Q: The target is a dinitrogenase iron-molybdenum cofactor biosynthesis domain-containing protein from Prolixibacter: MKTIITSKGSELTALFEKRFGRAAYYCIYDENSESISFIPNEQANAHGGAGTNAAGKMLELGIERIVSGDIGPKAKDVLEKFDVEMISLTDTGQTIEQIIRQLKTK

The starting binder is a nanobody, numbered sequentially along its chain: QVKLEESGGGLVQAGGSLRLSCAASGRTSSIKSMGWFRQTPGKERELVAAIDWDSGSTHYADSVKGRFTISRDNAKSTVYLQMNSLKPEDTAVYYCAARHRVERTTYWGPGTQVTVSS

Backbone model:
């Protein structure tokens, strides 16, 4: 399963970012290979459509699950049509590494 | 597996219309949804329109809303994009995508060029 976690930075010690379309980075966690990588979000500063552009990016990357906080209704509509699982977190004080550990125990 | 092939691209003047088609073959009974994406050189691929295969509900990018219409023919395993009131900004390679329900993977076509001249 490929999971995206919205991140404020490009390292495992980075903090979770609750904004889906405006996150500075996306952490890609592939459960099958246990690989972790980070990509920058080139749409973070877009003047409009950041959430739906981010949803389209998830489909291009083959993402099956998103861990974020604030996903707008238009982005949700796209993600639901393409059967992408969405997990919303309210605790913004966690690191990416802490979130990955929580995903592994489930 | 699902294979996708786009057709209908070409050169058109601003204000004109084109109709894109994407035929799906292979294991088409497990398609969840289909859509159209577009890409210009040096930019990321962006969503244009999507349609849920079963319900027919649609989604459009704000930049094409009111000008483009996505539709489907389930019997032919084909999705269409009717593009009206075309602008030079619509110039891109247009890619068909299909989401597989069971595998949760996205299949892509090879793309078709649409060029809108001013």
């Amino acid at each position: 399963m490929k999971t995206i976690i919205t991140s404020k930075g490009s390292e495992l010690t980075a903090l979770f970012e609750k904004r889906f379309g405006r996150a500075a980075y996306y952490c890609i966690y592939d459960e099958n290979s246990e690989s972790i990588s980070f990509i920058p979000n080139e749409q973070a500063n877009a003047h409009g459509g950041a959430g739906t552009n981010a949803a389209g990016k998830m489909l291009e990357l083959g993402i099956e699950r998103i861990v974020s906080g604030d996903i707008g209704p238009k982005a949700k509509d796209v993600l639901e049509k393409f059967d992408v699982e969405m997990i919303s977190l309210t605790d913004t004080g966690q690191t990416i590494e802490q979130i990955i550990r929580q995903l592994k125990t489930k | 597996q699902v294979k996708l092939e786009e057709s209908g691209g070409g050169l058109v003047q601003a204000g004109g219309s084109l109709r894109l088609s994407c035929a799906a073959s292979g294991r088409t009974s497990s398609i969840k949804s289909m859509g159209w994406f577009r890409q210009t050189p040096g930019k990321e691929r962006e969503l244009v329109a999507a349609i849920d295969w079963d319900s027919g509900s649609t989604h459009y990018a704000d930049s094409v809303k009111g000008r483009f219409t996505i539709s489907r023919d389930n019997a032919k395993s084909t999705v269409y994009l009717q593009m009206n009131s075309l602008k030079p900004e619509d110039t891109a390679v247009y890619y068909c995508a299909a989401r597989h329900r069971v595998e949760r993977t996205t299949y892509w076509g090879p793309g078709t060029q649409v060029t809108v001249s001013s």

A: All structures and binding effects here come from computational prediction, not measurement.

Q: What happens to binding in the R99K variant?

A: The binder's Arg99, in CDR3, hydrogen-bonds to the backbone of target Ile63 and Phe82 and rests against Phe82. Binding likely goes down, so the starting design remains the incumbent. The variant cannot be placed reliably; in this setting, lysine may fail to replace arginine's two-point grip.

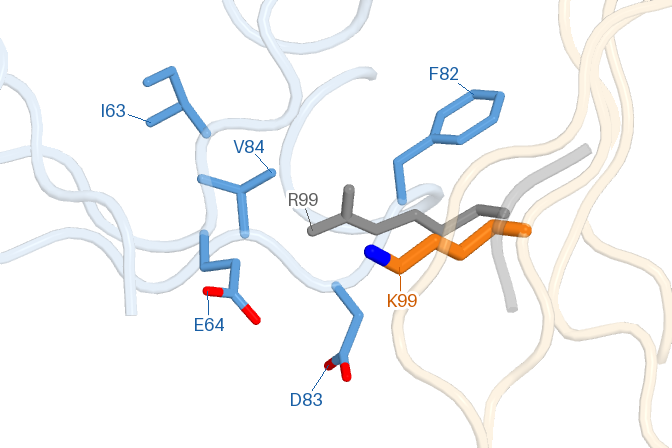
R99K near target Ile63 and Phe82, with the old side chain gray, the new one orange and target residues blue. These views use one predicted model apiece and draw its polar contacts as dashes; the text counts only contacts that most of the models share.

Q: Characterise the binding outcome of G35E+R104M.

A: Gly35 in CDR1 grazes target Phe82, while Arg104 in CDR3 lies against target Glu64 and hydrogen-bonds to its backbone. Impaired binding is predicted, and the incumbent stays. The pose is uncertain, but losing that bond or putting a carboxylate beside an aromatic ring could be responsible.

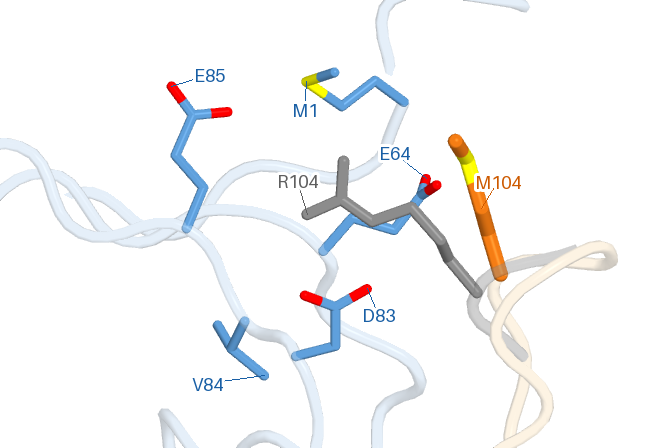
R104M near target Glu64, with the variant overlaid on the earlier pose.

Q: Is S33N+S57R+H59S worth making?

A: Ser33 in CDR1 bonds to target Lys81's backbone and touches Phe82. In CDR2, Ser57 hydrogen-bonds to target Lys81, and His59 meets target Lys74, Asp77, Val78 and Lys81. Probably not: binding is predicted to fall sharply. No dependable pose emerges, perhaps because three contact points along one target helix change together.

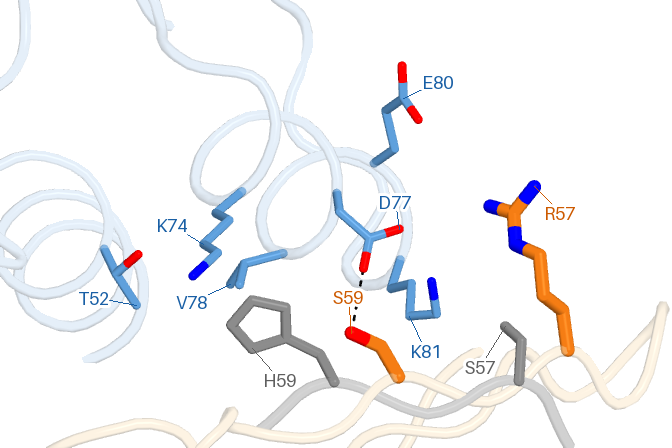
H59S and S57R beside target Lys74, Asp77, Val78 and Lys81.

Q: What does S33P+S57R+R99K do to the strength of the complex?

A: Both serines hydrogen-bond to target Lys81, and Arg99 holds the target backbone. The combination is predicted to weaken it greatly and is dropped. Without a trustworthy pose, the blame cannot be divided.

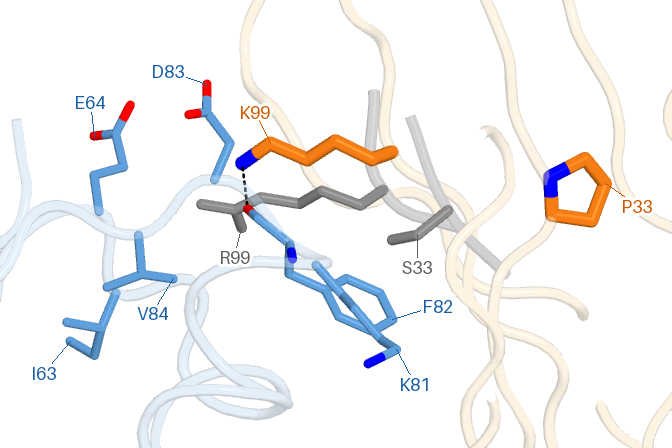
R99K and S33P near target Ile63, Lys81 and Phe82.

Q: Is S33D+M34F+R101N a help, a hindrance or neither?

A: Ser33 sits against target Lys81 and Phe82, Met34 in CDR1 brushes Phe82, and Arg101 in CDR3 brushes target Asp83. A major predicted hindrance, so the incumbent stays. The geometry is unresolved, though a more negative binder surface may suit Asp83 poorly.

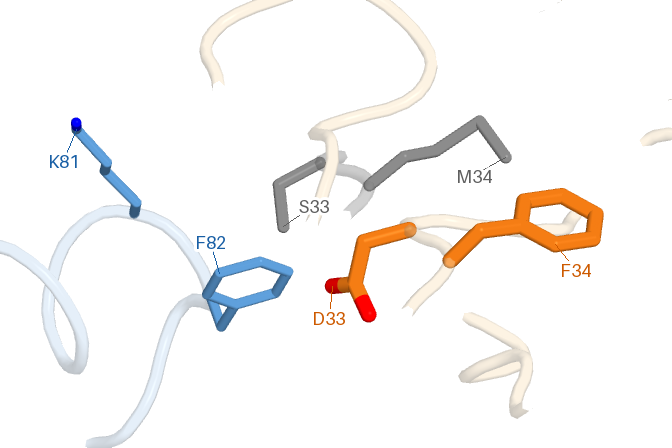
S33D and M34F beside target Lys81 and Phe82.

Q: Should I prioritize S33D+R99P?

A: Ser33 and Arg99 both touch target Phe82 and bond to the target backbone. No, deprioritize it; predicted binding falls steeply. The new contacts are unclear, but proline might distort CDR3, and aspartate might be costly to bury.

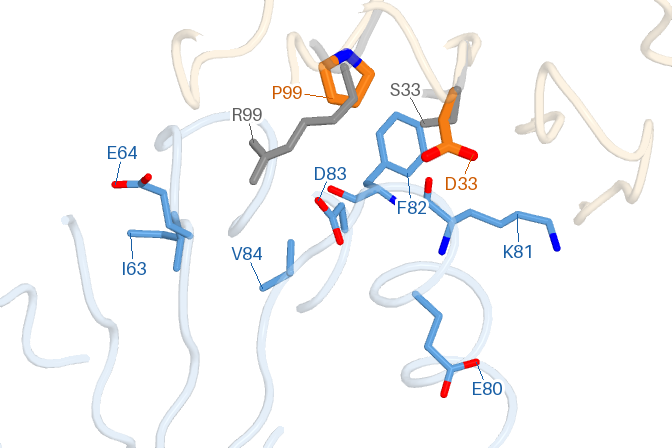
R99P and S33D near target Lys81, Phe82 and Asp83, overlaid on the earlier pose.

Q: What happens to binding with S33A+T106I?

A: Ser33 has its bond to target Lys81's backbone, and Thr106 in CDR3 just reaches target Leu59. Binding likely goes up, making this the incumbent. Ala33 nestles against target Lys81 and Phe82, and Ile106 lightly touches Leu59 and Phe82. Binder Lys32 and Arg99 gain bonds to the backbone of target Lys81 and Asp83 respectively, and Arg104 gains a salt bridge to target Glu64, while His59 loses its bond to target Asp77. Both substitutions plausibly suit this nonpolar patch, though neither is isolated.

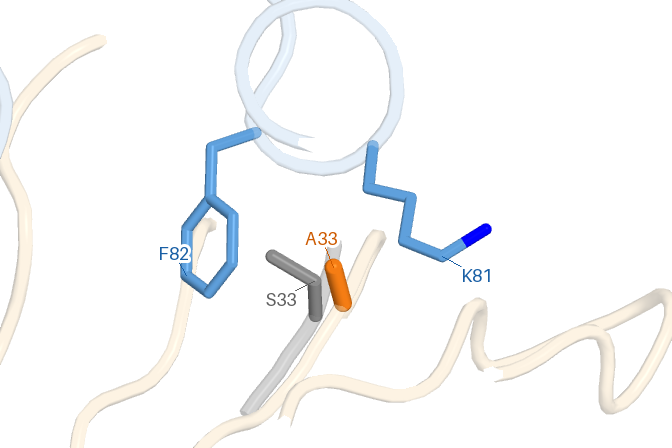
S33A beside target Lys81 and Phe82.

Q: Characterise the outcome of R99K on this incumbent.

A: Arg99 now lies against target Phe82 and Asp83, bonding to both backbones. Improved binding is predicted, and the substitution is kept. Lys99 retains only the Phe82 contact; binder His59 gains target Thr52, and binder Asp62 loses its salt bridge to target Lys74. These contacts do not explain the gain, but the reversal suggests that lysine's value depends on its neighbours.

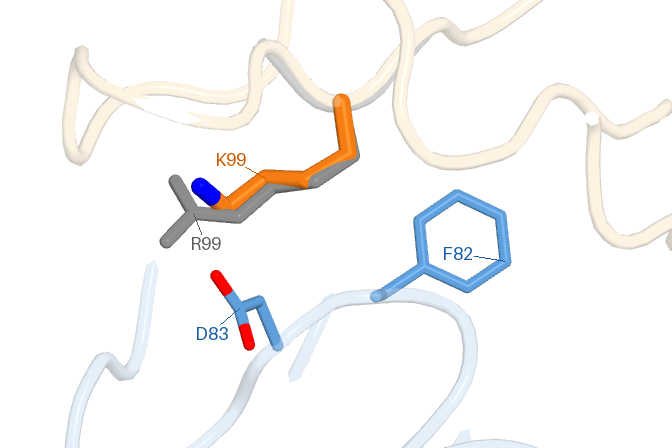
R99K beside target Phe82 and Asp83.

Q: I'm thinking about A33V. Worth it?

A: Ala33 fits against target Lys81 and Phe82. Probably not; binding is predicted to fall a long way. Valine touches the same residues, while His59 shifts from target Thr52 to Lys81 and Asp62 regains its salt bridge. A branched side chain may be too bulky here.

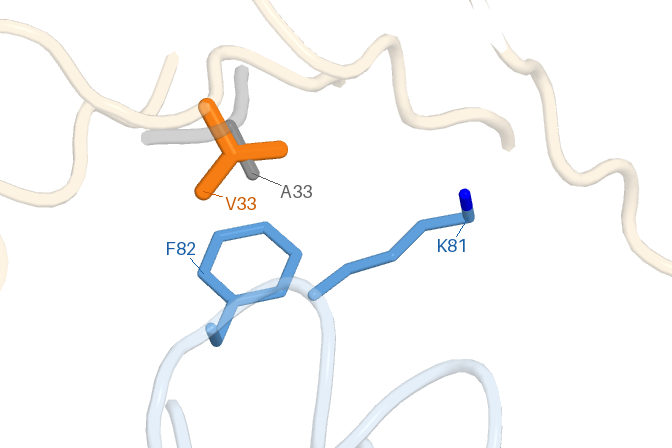
A33V beside target Lys81 and Phe82.

Q: What does S29F do to the strength of the complex?

A: Ser29 in CDR1 has no consistent target contact. The substitution is predicted to strengthen the complex and joins the incumbent. Phenylalanine makes no lasting contact either, so any effect may be indirect, perhaps through loop shape.

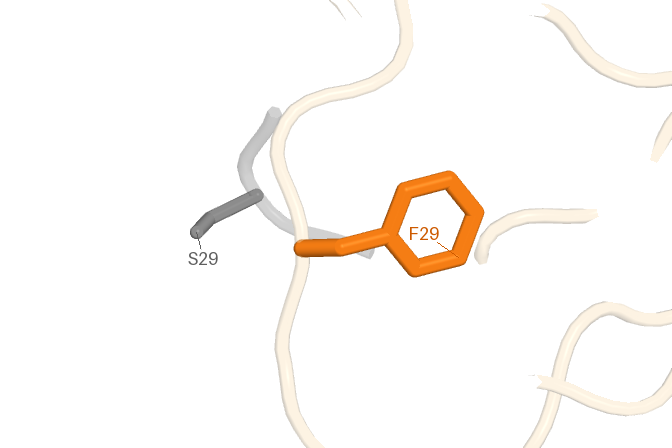
S29F, with the old binder overlaid on the new pose and no target residue close enough to draw.

Q: What is your verdict on G35R+A50L+R101K?

A: Gly35 skims target Phe82, Ala50 in CDR2 presses against it, and Arg101 skims target Asp83. A large predicted hindrance, and it is discarded. No reliable placement is found; two larger side chains may leave Phe82 no room.

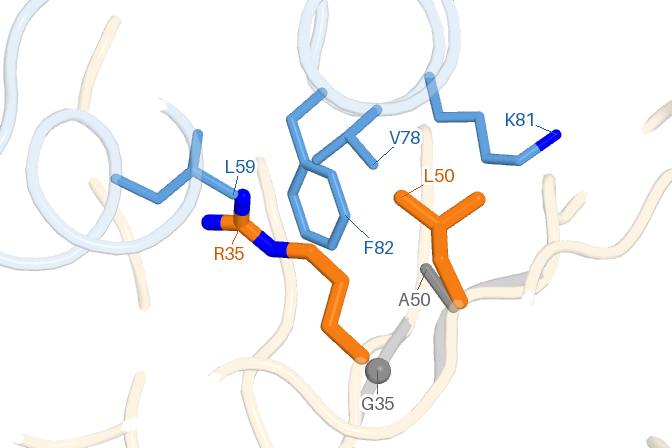
A50L and G35R near target Leu59, Val78 and Phe82, overlaid on the earlier pose.

Q: Should I prioritize K99D?

A: Lys99 rests on target Phe82. No; predicted binding drops heavily. Aspartate keeps that contact but sits near target Asp83, and binder Arg104 loses its hold on target Glu64. Repulsion between the acids is a likely cause.

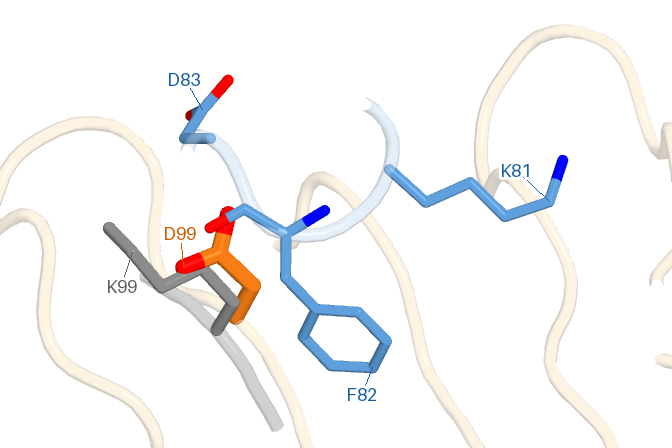
K99D beside target Phe82 and Asp83.

Q: What happens to binding with E103D?

A: Glu103 in CDR3 does not steadily engage the target. Binding likely stays put, and the incumbent is retained. Aspartate keeps the charge and likewise finds no partner, which may be why.

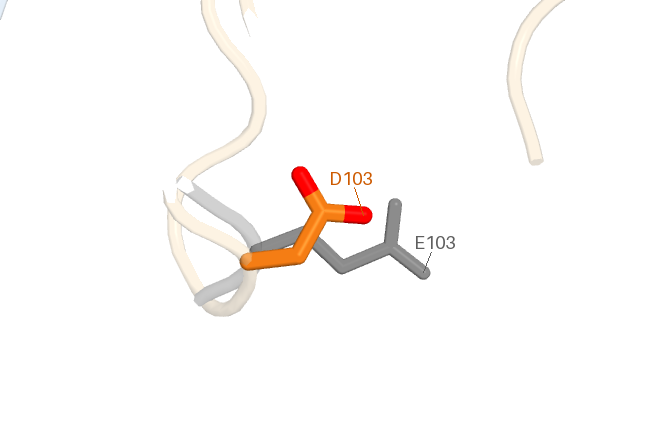
E103D, with no target residue near enough to show.

Q: Characterise the binding outcome of D52G.

A: Asp52 in CDR2 lightly touches target Lys81. Impaired binding is expected, so aspartate stays. Glycine still grazes Lys81, but binder Lys32 loses its bond to that residue's backbone. Asp52 may help organize the surrounding loops.

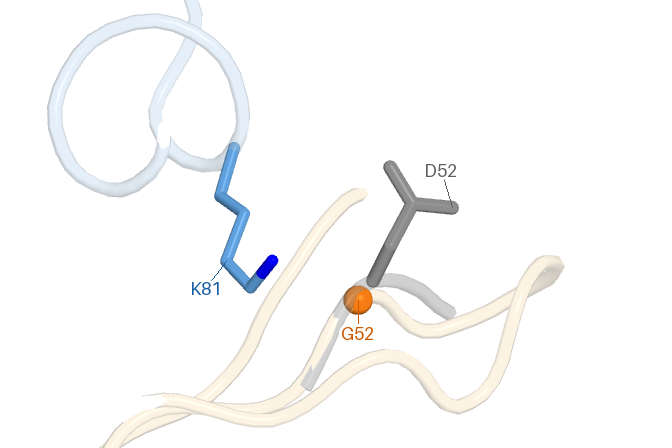
D52G beside target Lys81.

Q: Is K32L worth making?

A: Lys32 in CDR1 bonds to target Lys81's backbone and leans on Asp83. Probably not; binding is predicted to fall. Leucine keeps the Asp83 contact without the bond, and a neutral side chain probably suits that acid less well.

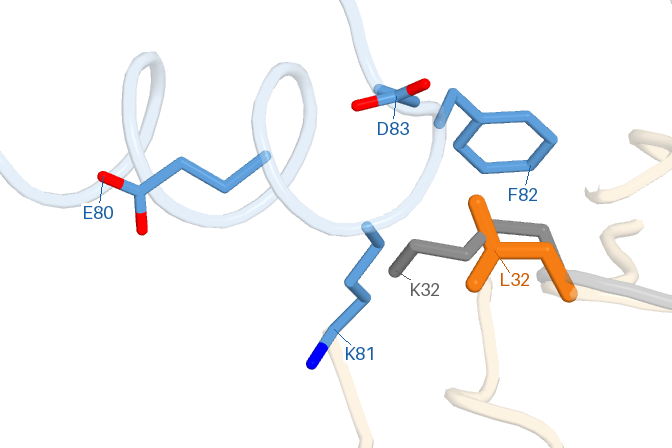
K32L near target Lys81 and Asp83.

Q: What does D52Q do to the complex?

A: Asp52 again starts in glancing contact with target Lys81. The substitution is predicted to weaken binding greatly and is rejected. As with glycine, the light contact persists and Lys32's bond disappears. Both remove a negative charge near these lysines, which may matter, though the contacts do not explain glutamine's larger penalty.

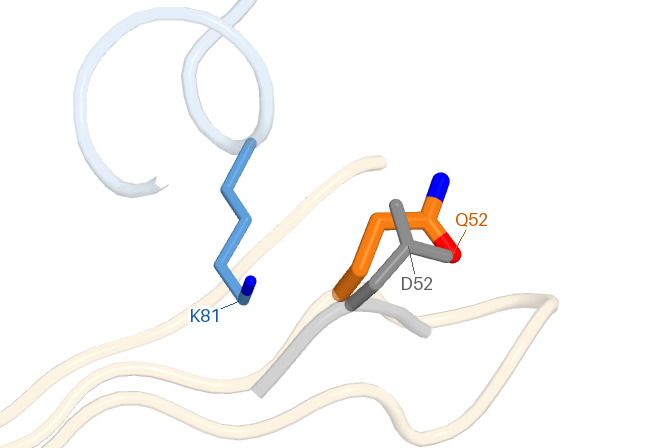
D52Q beside target Lys81.

Q: Is M34F+H100F+T105R a help, a hindrance or neither?

A: Met34 brushes target Phe82, while His100 and Thr105 in CDR3 have no stable target partners. A predicted help, and it becomes the incumbent. The new side chains add no contacts, but Lys32 now also bonds to target Glu80's backbone and lies against Lys81, and binder framework Glu44 meets target Glu42. Loop reshaping is plausible, with no single substitution earning the credit.

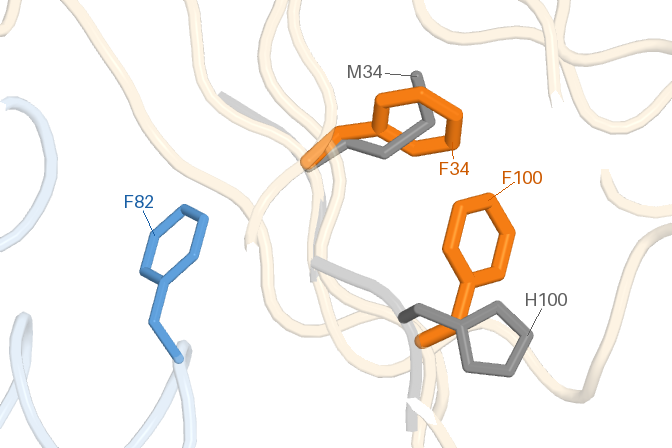
M34F and H100F, shown with target Phe82.

Q: Should I prioritize K32M+K99R?

A: Lys32 bonds to the backbone of target Glu80 and Lys81 and touches Lys81 and Asp83; Lys99 rests on target Phe82. No; predicted binding falls sharply. Met32 keeps only Asp83, and the Glu44 contact goes. Arg99 gains a backbone bond to target Phe82 and a salt bridge to Asp83, and Arg104 bonds to target Glu64's backbone. Those additions apparently do not compensate, and either substitution could contribute to the loss.

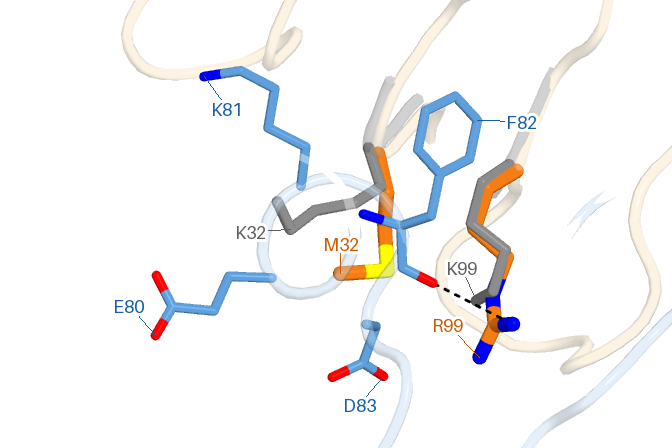
K32M and K99R near target Glu80, Lys81, Phe82 and Asp83.

Q: Which design is best overall?

A: The one carrying S29F+S33A+M34F+R99K+H100F+T105R+T106I, which has a confidently modelled interface and is predicted to bind far better than the start: QVKLEESGGGLVQAGGSLRLSCAASGRTFSIKAFGWFRQTPGKERELVAAIDWDSGSTHYADSVKGRFTISRDNAKSTVYLQMNSLKPEDTAVYYCAAKFRVERRIYWGPGTQVTVSS

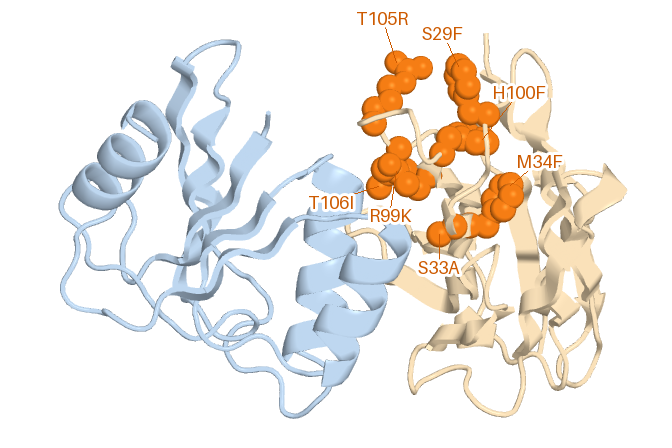
The final complex, with the target pale blue, the binder pale orange and side chains changed from the start as orange spheres.

Q: What does this target want from a binder?

A: The predictions favor small side chains around target Phe82, with binder Ala33 and Ala50 against it and Gly35 nearby, although only position 33 is tested alone. They favor lysine at 32 to reach the backbone of target Glu80 and Lys81, aspartate at 52 beside Lys81, and lysine at 99 once Ala33 and Ile106 are present.

The modelled interface also uses Ser57 to hydrogen-bond to target Lys81, His59 against target Thr52 and Val78, and Arg104 paired with target Glu64. Nonpolar binder Phe37, Leu47 and Ile106 cover target Gly56, Leu59 and Val78, while binder Arg45 and Trp108 meet target Glu60. Phe29 and the group Phe34, Phe100 and Arg105 appear to help the binder indirectly.

The predictions disfavor valine at 33, added bulk at 35 and 50 together, an acid at 99, nonpolar replacements at 32, and loss of the aspartate at 52.